The starting design was an 83-residue minibinder that rested its first helix and second strand against cytochrome b5 from Aquirufa, with further contacts from its third strand and a loop. All structures and binding effects here are model predictions, and experiments might show something different.

Target sequence, possibly one domain of the protein: MKTYTRSQLALRNGQDKPEIWVAFQGLIYDMTESKLWKNGKHYEHWAGQDLTPELADAPHSEKVFEKFIPIGILAV

Starting binder sequence: GVVYTVDVRAPGADSLEDVLDVVERRFPPGYELARVQSRPDHIDVYVRRRDRDRRGRRRYRYRVRRKRRRDRRRLRITVYDDN

Predicted starting complex, target first:
């Protein structure tokens, strides 16, 4: 599985690049086809970020990505 | 508020990726890139602490713009304290 930098992740925000990527717990998910992430935003969360801290306390945090296969690993 | 403003030489910084590399060199120790937001005349780079508990911690926003279309070798970086 490929490793991506935070800069590479950050550009996949649905605005700078058409892809909509989100990282959670070290893994990157492609949310481009998700209607919930339209225009790179879901509720108060912007795509192109590591949302681990934001989602750690959220209900259903482990289920947000359960139907997605991660596309990569977020570099340190 | 504004923490500082600096003009930096960035020869060959043509792409957004190149600009981000230039900006990352100016992060305080222990900080990482969190989010990028592009605007017509600048980009905002949001920067947060890398540590485990990030809520309530100091955050920064690096606003980057080119000085002029013809001066592609220099970037103006304004750093804001986002707390």
């Amino acid at each position: 599985m490929k490793t991506y930098t935070r800069s590479q992740l950050a550009l996949r925000n649905g605005q700078d690049k058409p892809e909509i990527w989100v990282a959670f717990q070290g893994l990157i998910y492609d949310m481009t086809e998700s209607k919930l992430w339209k225009n790179g935003k879901h509720y108060e969360h912007w795509a192109g970020q590591d949302l681990t801290p934001e989602l750690a306390d959220a209900p259903h945090s482990e289920k947000v990505f359960e139907k997605f296969i991660p596309i990569g690993i977020l570099a340190v | 508020g504004v923490v500082y403003t600096v003009d930096v030489r960035a020869p060959g910084a043509d792409s957004l990726e190149d600009v981000l590399d230039v900006v990352e060199r100016r992060f305080p120790p222990g900080y990482e890139l969190a989010r990028v937001q592009s605007r017509p005349d600048h980009i905002d780079v949001y920067v947060r602490r890398r540590d485990r508990d990030r809520r309530g911690r100091r955050r920064y926003r690096y606003r980057v713009r080119r000085k002029r279309r013809r001066d592609r070798r220099r970037l103006r970086i304004t750093v804001y304290d986002d707390n």

On the binder's helix, Leu16, Glu17 and Leu20 gathered around target Leu11, while Glu24 hydrogen-bonded to target Ser7. Along the second strand, Glu32 formed a salt bridge with target Arg6, Arg35 lay against target Trp46 and Gln49, and Val36 covered target Ala10. Binder Arg48, on the third strand, paired with the target's Asp50 and Glu54.

The first variant, Arg54Ile in a binder loop, left the modelled interaction about the same. Arginine had rested on target Pro53, whereas isoleucine only grazed it. Binder Arg48 took up contact with that proline, perhaps compensating. The starting sequence remained the working design.

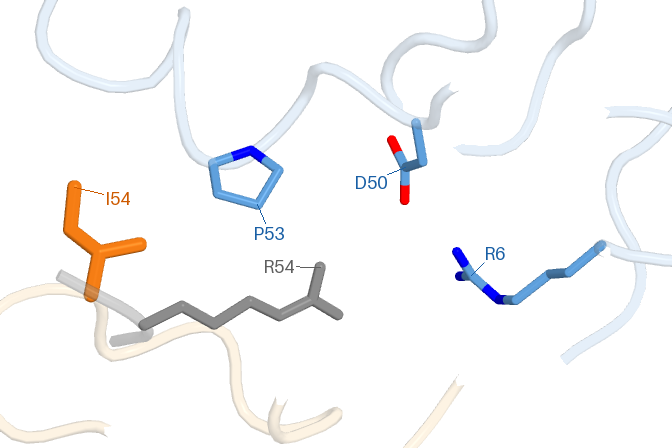
Arg54Ile is shown near target Arg6, Asp50 and Pro53, with the old side chain gray, the new one orange and target residues blue. Here and below, any dashes link polar atoms that lie close in one sampled model; the text counts only contacts that most of the models share.

Leu20Val with Glu32Asp gave a predicted loss. Aspartate kept the salt bridge to target Arg6, but the shorter valine lost target Leu11 and scarcely reached target Ser7, which also lost its hydrogen bond from binder Glu24. Poorer helix packing is a plausible cause, although neither replacement was tried alone.

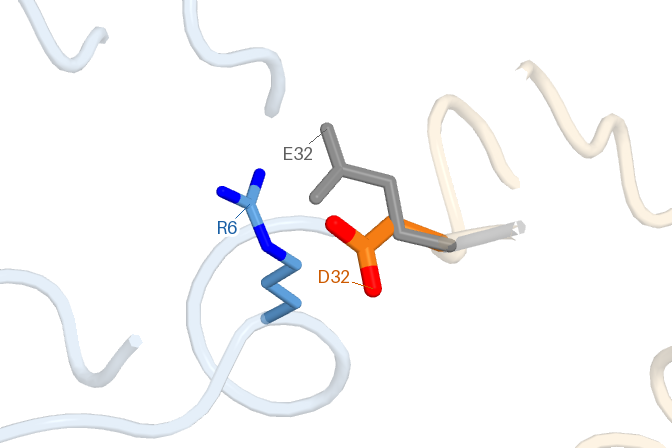
Glu32Asp is shown beside target Arg6.

Glu32Gly was computed to be strongly unfavorable. It removed the side chain that paired with target Arg6, and no reliable binding pose emerged. Glycine also makes a backbone more flexible, so it may have loosened the second strand.

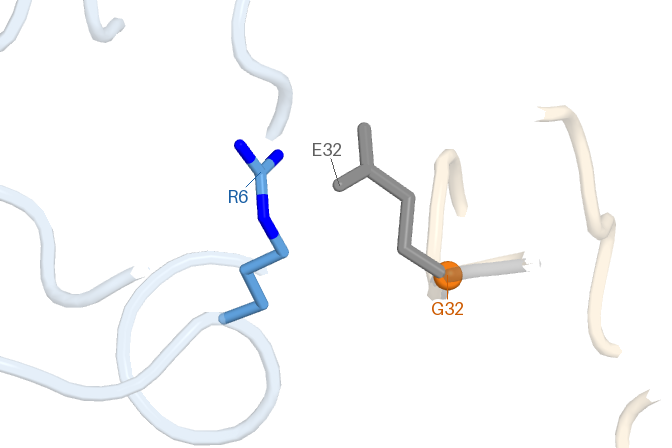
Glu32Gly is overlaid on the earlier pose near target Arg6.

With Leu16Thr and Glu32Arg together, the modelled interaction got weaker. Threonine kept contact with target Leu11 but not target Asp16, and the new arginine put a positive charge beside target Arg6. The binder shifted, and its Arg48 lost a hydrogen bond to the backbone of target Asp50. Either replacement could have contributed.

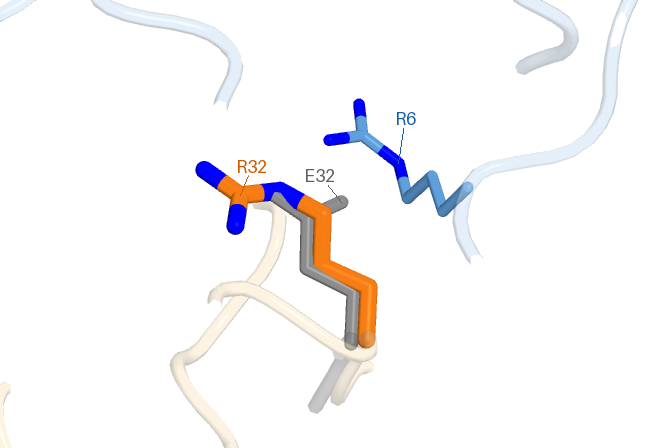
Glu32Arg is shown with target Arg6.

Leu16Lys with Asp53Gly produced a predicted gain, and both entered the working design. Lysine still lay against target Leu11, as its long hydrocarbon stem allows, and added a salt bridge to target Asp16. Binder Leu33 also met target Arg6, and binder Arg48 met target Pro53. The new charge pair is the likelier explanation, since binder position 53 made no stable contact in either form, but an effect of glycine on the loop cannot be excluded.

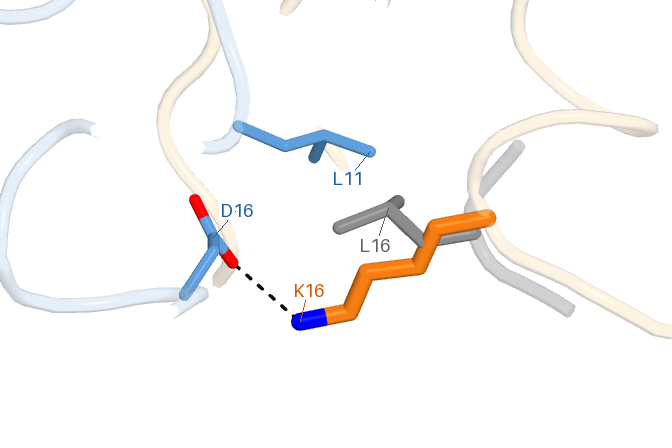
Leu16Lys is shown with target Leu11 and Asp16.

Arg35Val weakened the modelled interaction relative to this new working design. Valine reached target Gln49 but no longer target Trp46, and the contacts lost elsewhere included the salt bridge from binder Arg48 to target Glu54. Arginine's length and flat end probably suit the tryptophan ring better.

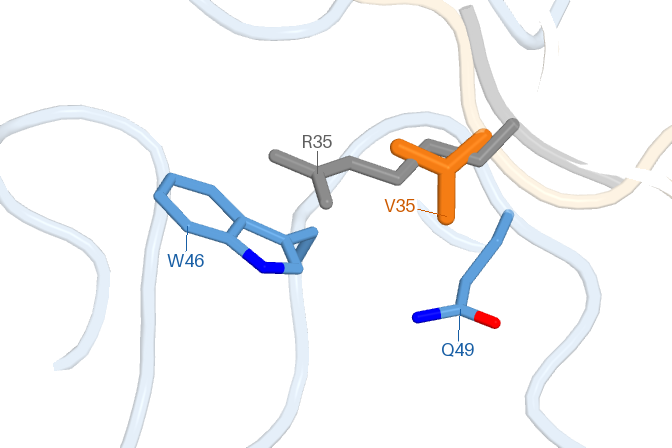
Arg35Val is shown beside target Trp46 and Gln49.

Glu24Arg, a charge reversal on the helix, brought a large predicted loss. The variant could not be placed with confidence, although the glutamate had only brushed target Ser7 in the working design. That light contact does not explain the result; repulsion from target Arg6 is one possibility.

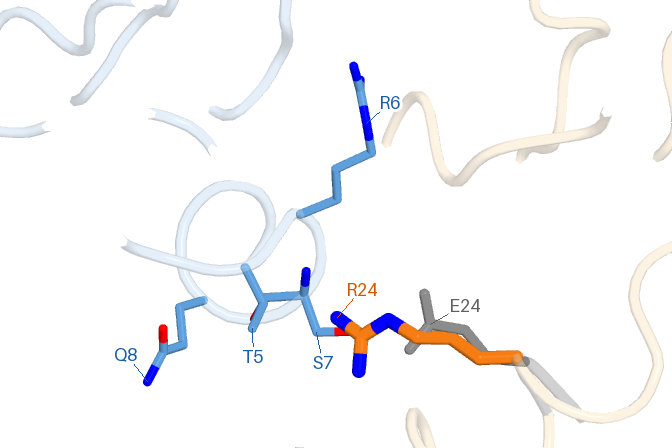
Glu24Arg is overlaid on the earlier pose near target Thr5, Arg6, Ser7 and Gln8.

The pair Arg35Leu and Val36Glu was computed to be highly unfavorable, leaving no dependable pose. It removed the arginine lying on target Trp46 and Gln49 and put a charge where valine had covered target Ala10. Burying a carboxylate against a methyl group is usually costly, but the two effects could not be separated.

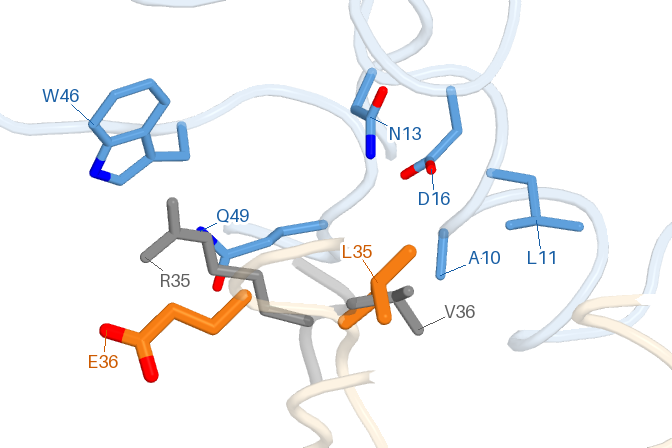
Arg35Leu and Val36Glu are overlaid on the earlier pose among target Ala10, Leu11, Asn13, Asp16, Trp46 and Gln49.

Leu20Ala made the modelled interaction much weaker. Leucine had spanned target Ser7 and Leu11, and with alanine the binder's placement became uncertain. A lone methyl group presumably could not fill that space, in keeping with the contact lost earlier by valine.

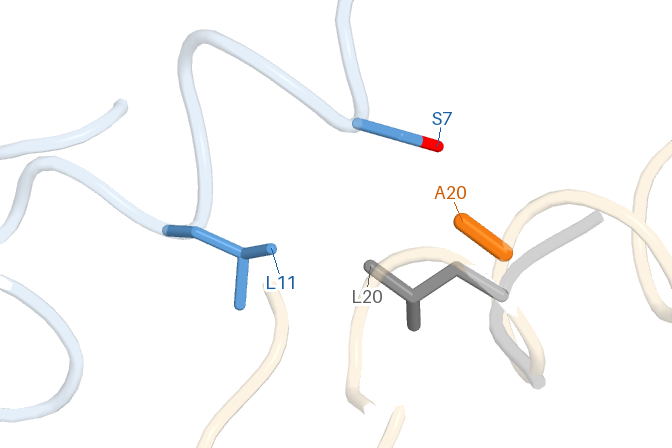
Leu20Ala is overlaid on the earlier pose beside target Ser7 and Leu11.

For Arg35Thr, the predicted loss was large. Threonine lost target Trp46 and only skimmed target Gln49, while binder Glu17 moved from target Leu11 to target Gln8. Like valine, threonine appeared too short to reach the tryptophan.

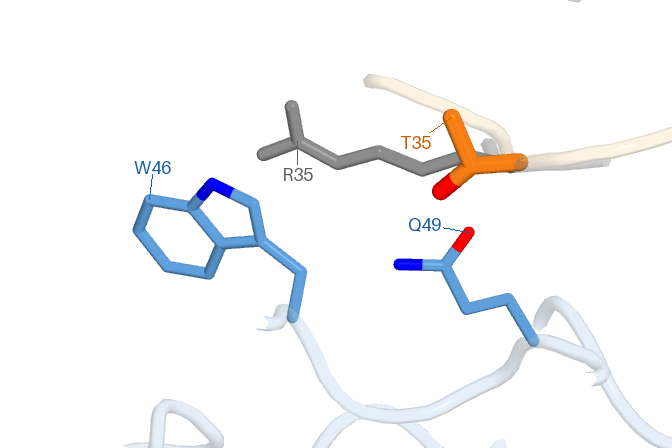
Arg35Thr is shown with target Trp46 and Gln49.

Glu17Tyr was computed to be very unfavorable. Glutamate had leaned on target Leu11, whereas tyrosine settled on target Ser7 and Gln8 and the pose shifted. The ring may have fitted only by displacing the helix.

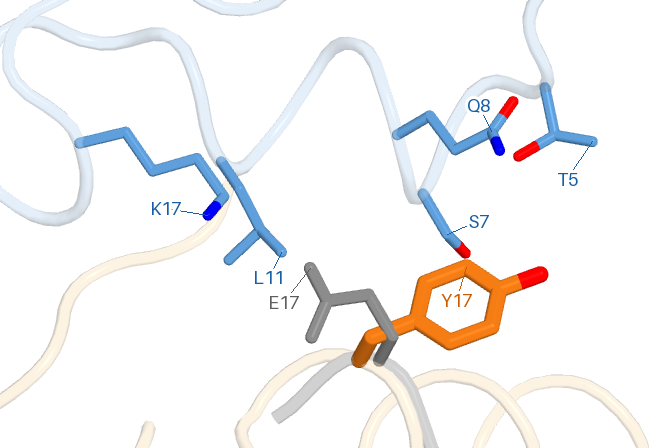
Glu17Tyr is shown among target Thr5, Ser7, Gln8, Leu11 and Lys17.

Glu32Thr strengthened the modelled interaction and was carried forward. Threonine gave up the salt bridge and most of the contact with target Arg6, but also removed a negative charge near target Asp50. Some packing was lost elsewhere, while hydrogen bonds formed from binder Glu17 to target Gln8 and from binder Asp21 to target Ser7. The salt bridge thus seemed dispensable. Unlike glycine, threonine branches close to the backbone and favors strands, which may explain their opposite outcomes.

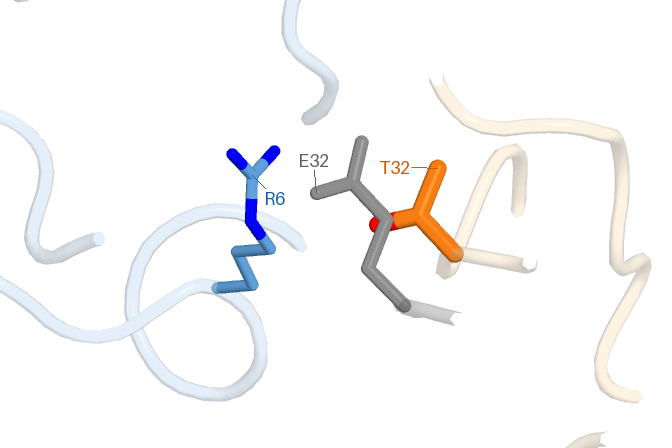
Glu32Thr is shown near target Arg6.

A large predicted loss followed Leu20Asn, and no trustworthy pose was found. Asparagine is close to leucine in size but polar, suggesting that the patch at target Ser7 and Leu11 needed a hydrophobic partner as well as bulk.

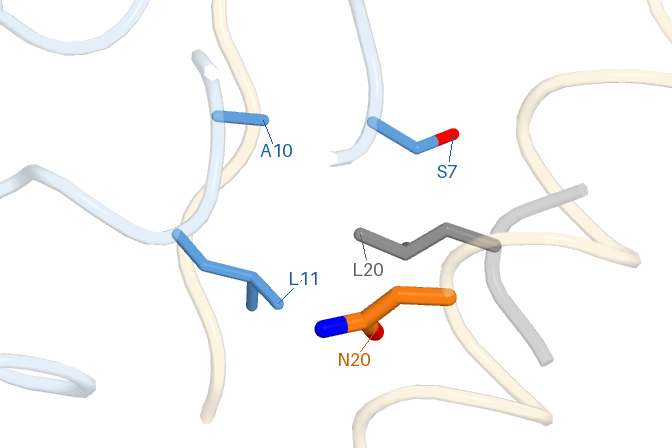
Leu20Asn is overlaid on the earlier pose near target Ser7, Ala10 and Leu11.

With Arg48Tyr, the modelled interaction became weaker. In the working design, arginine had hydrogen-bonded to target Gln49 and the backbone of target Asp50, whereas tyrosine made no lasting contact. Binder Ala34 also lost its backbone hydrogen bond to target Gln49. New contacts with target Arg6 and Ala10 apparently did not make up for a flexible donor able to reach both partners.

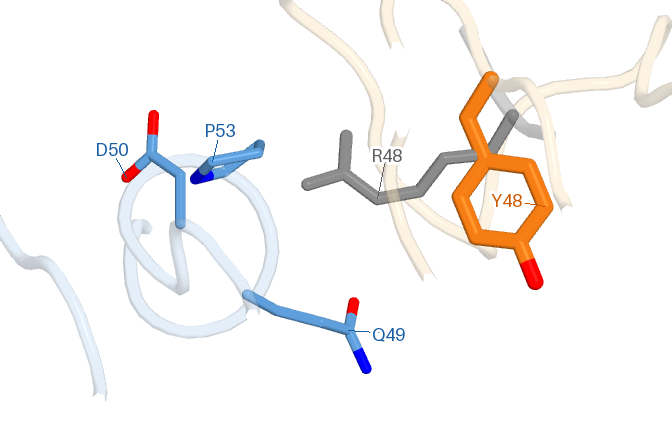
Arg48Tyr is shown with target Gln49, Asp50 and Pro53.

Leu33Ile, on the second strand, was computed to be favorable and joined the working design. Both side chains sat on target Ala10, and the only added contact was between binder Arg50 and target Arg6, despite their like charges. The contacts explain little here, though isoleucine's preference for strands may have helped.

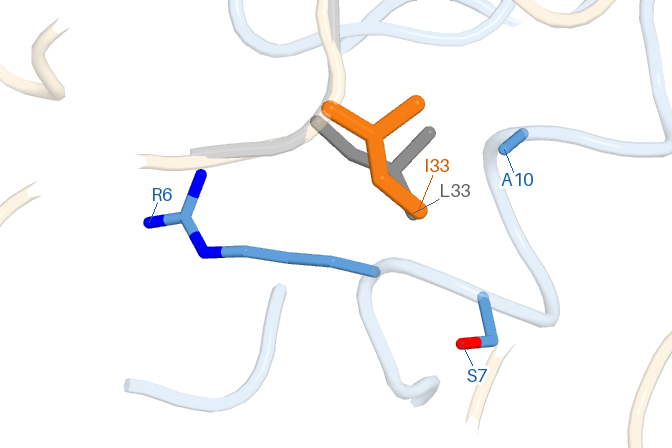
Leu33Ile is shown beside target Arg6, Ser7 and Ala10.

Thr32Tyr sharply weakened the modelled interaction. Tyrosine made fuller contact with target Arg6 than threonine had, but binder Ile33 slid from target Ala10 to target Ser7, and binder Asp21 lost its hydrogen bond to that serine. The ring's bulk seems to have disturbed the neighboring fit.

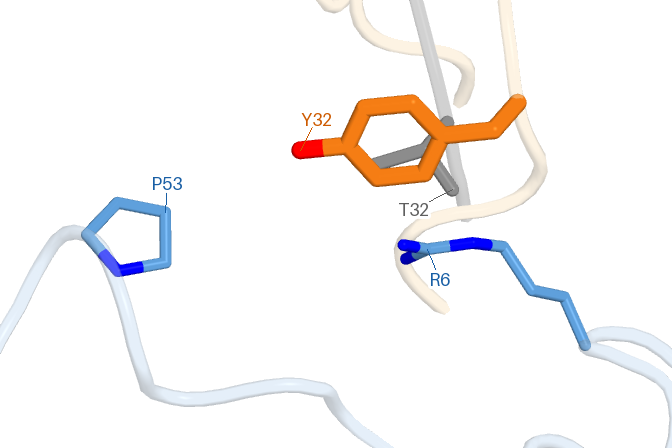
Thr32Tyr is shown with target Arg6 and Pro53.

Combining Glu17Ser and Arg54Lys led to a large predicted loss. Serine lost the hydrogen bond to target Gln8 and made only glancing contacts. Binder Arg54 had by now settled against target Glu44 and Glu54, with a backbone hydrogen bond to the latter, and lysine held neither despite its matching charge. Either loss, or both, could have mattered.

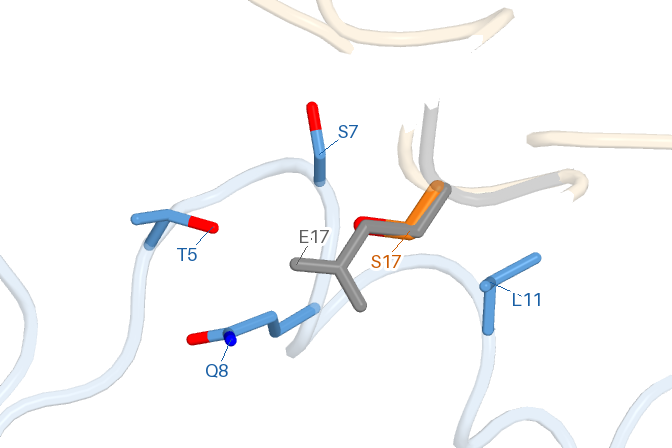
Glu17Ser is shown near target Thr5, Ser7, Gln8 and Leu11.

Ala34Thr with Gly53Asp was computed to be strongly unfavorable, and the pose could not be assigned reliably. Alanine had made a backbone hydrogen bond to target Gln49, and glycine had lightly touched target Pro53 and Glu54. Threonine may have crowded the strand contact, or the restored aspartate may have been repelled by target Glu54.

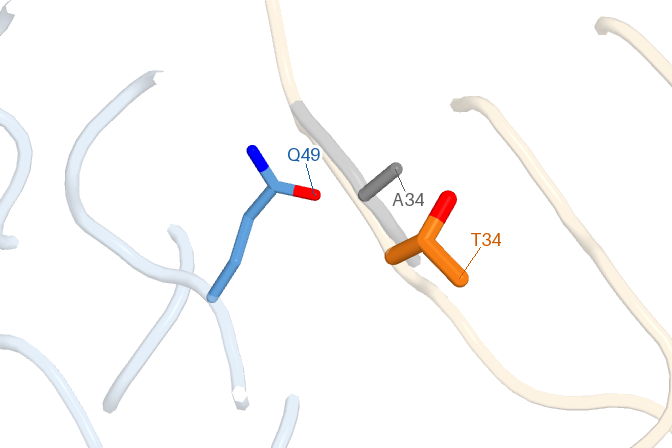
Ala34Thr is overlaid on the earlier pose beside target Gln49.

The best design overall carried Leu16Lys, Glu32Thr, Leu33Ile and Asp53Gly. Its modelled interaction was much stronger than that of the starting design, and its interface was predicted with confidence.

Final binder sequence: GVVYTVDVRAPGADSKEDVLDVVERRFPPGYTIARVQSRPDHIDVYVRRRDRGRRGRRRYRYRVRRKRRRDRRRLRITVYDDN

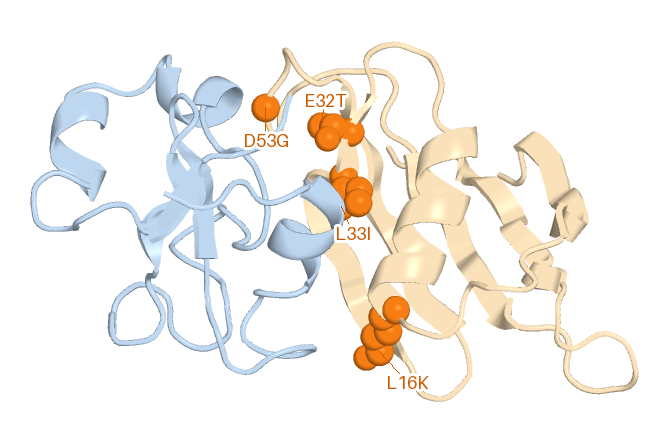
The final complex is shown with the target pale blue, the binder pale orange and the side chains that differ from the start as orange spheres.

On the binder's helix, the predictions favored a full-sized hydrophobic residue, Leu20, against target Ser7 and Leu11, with polar partners around it. These were Lys16 for target Asp16 (introduced only alongside Gly53), Glu17 for target Gln8, and Asp21 and Glu24 for target Ser7. On the second strand they favored compact, branched residues, Thr32 near target Arg6 and Ile33 on target Ala10, followed by the long Arg35 on target Trp46. Binder Arg48 supplied hydrogen bonds to target Gln49 and Asp50.

The predictions argued against a small or polar residue at binder position 20, an aromatic ring at 17, 32 or 48, arginine at 24, glycine at 32 and short side chains at 35. They also supported keeping binder Ala34, Val36, Gly53 and Arg54, although that evidence came only from paired replacements.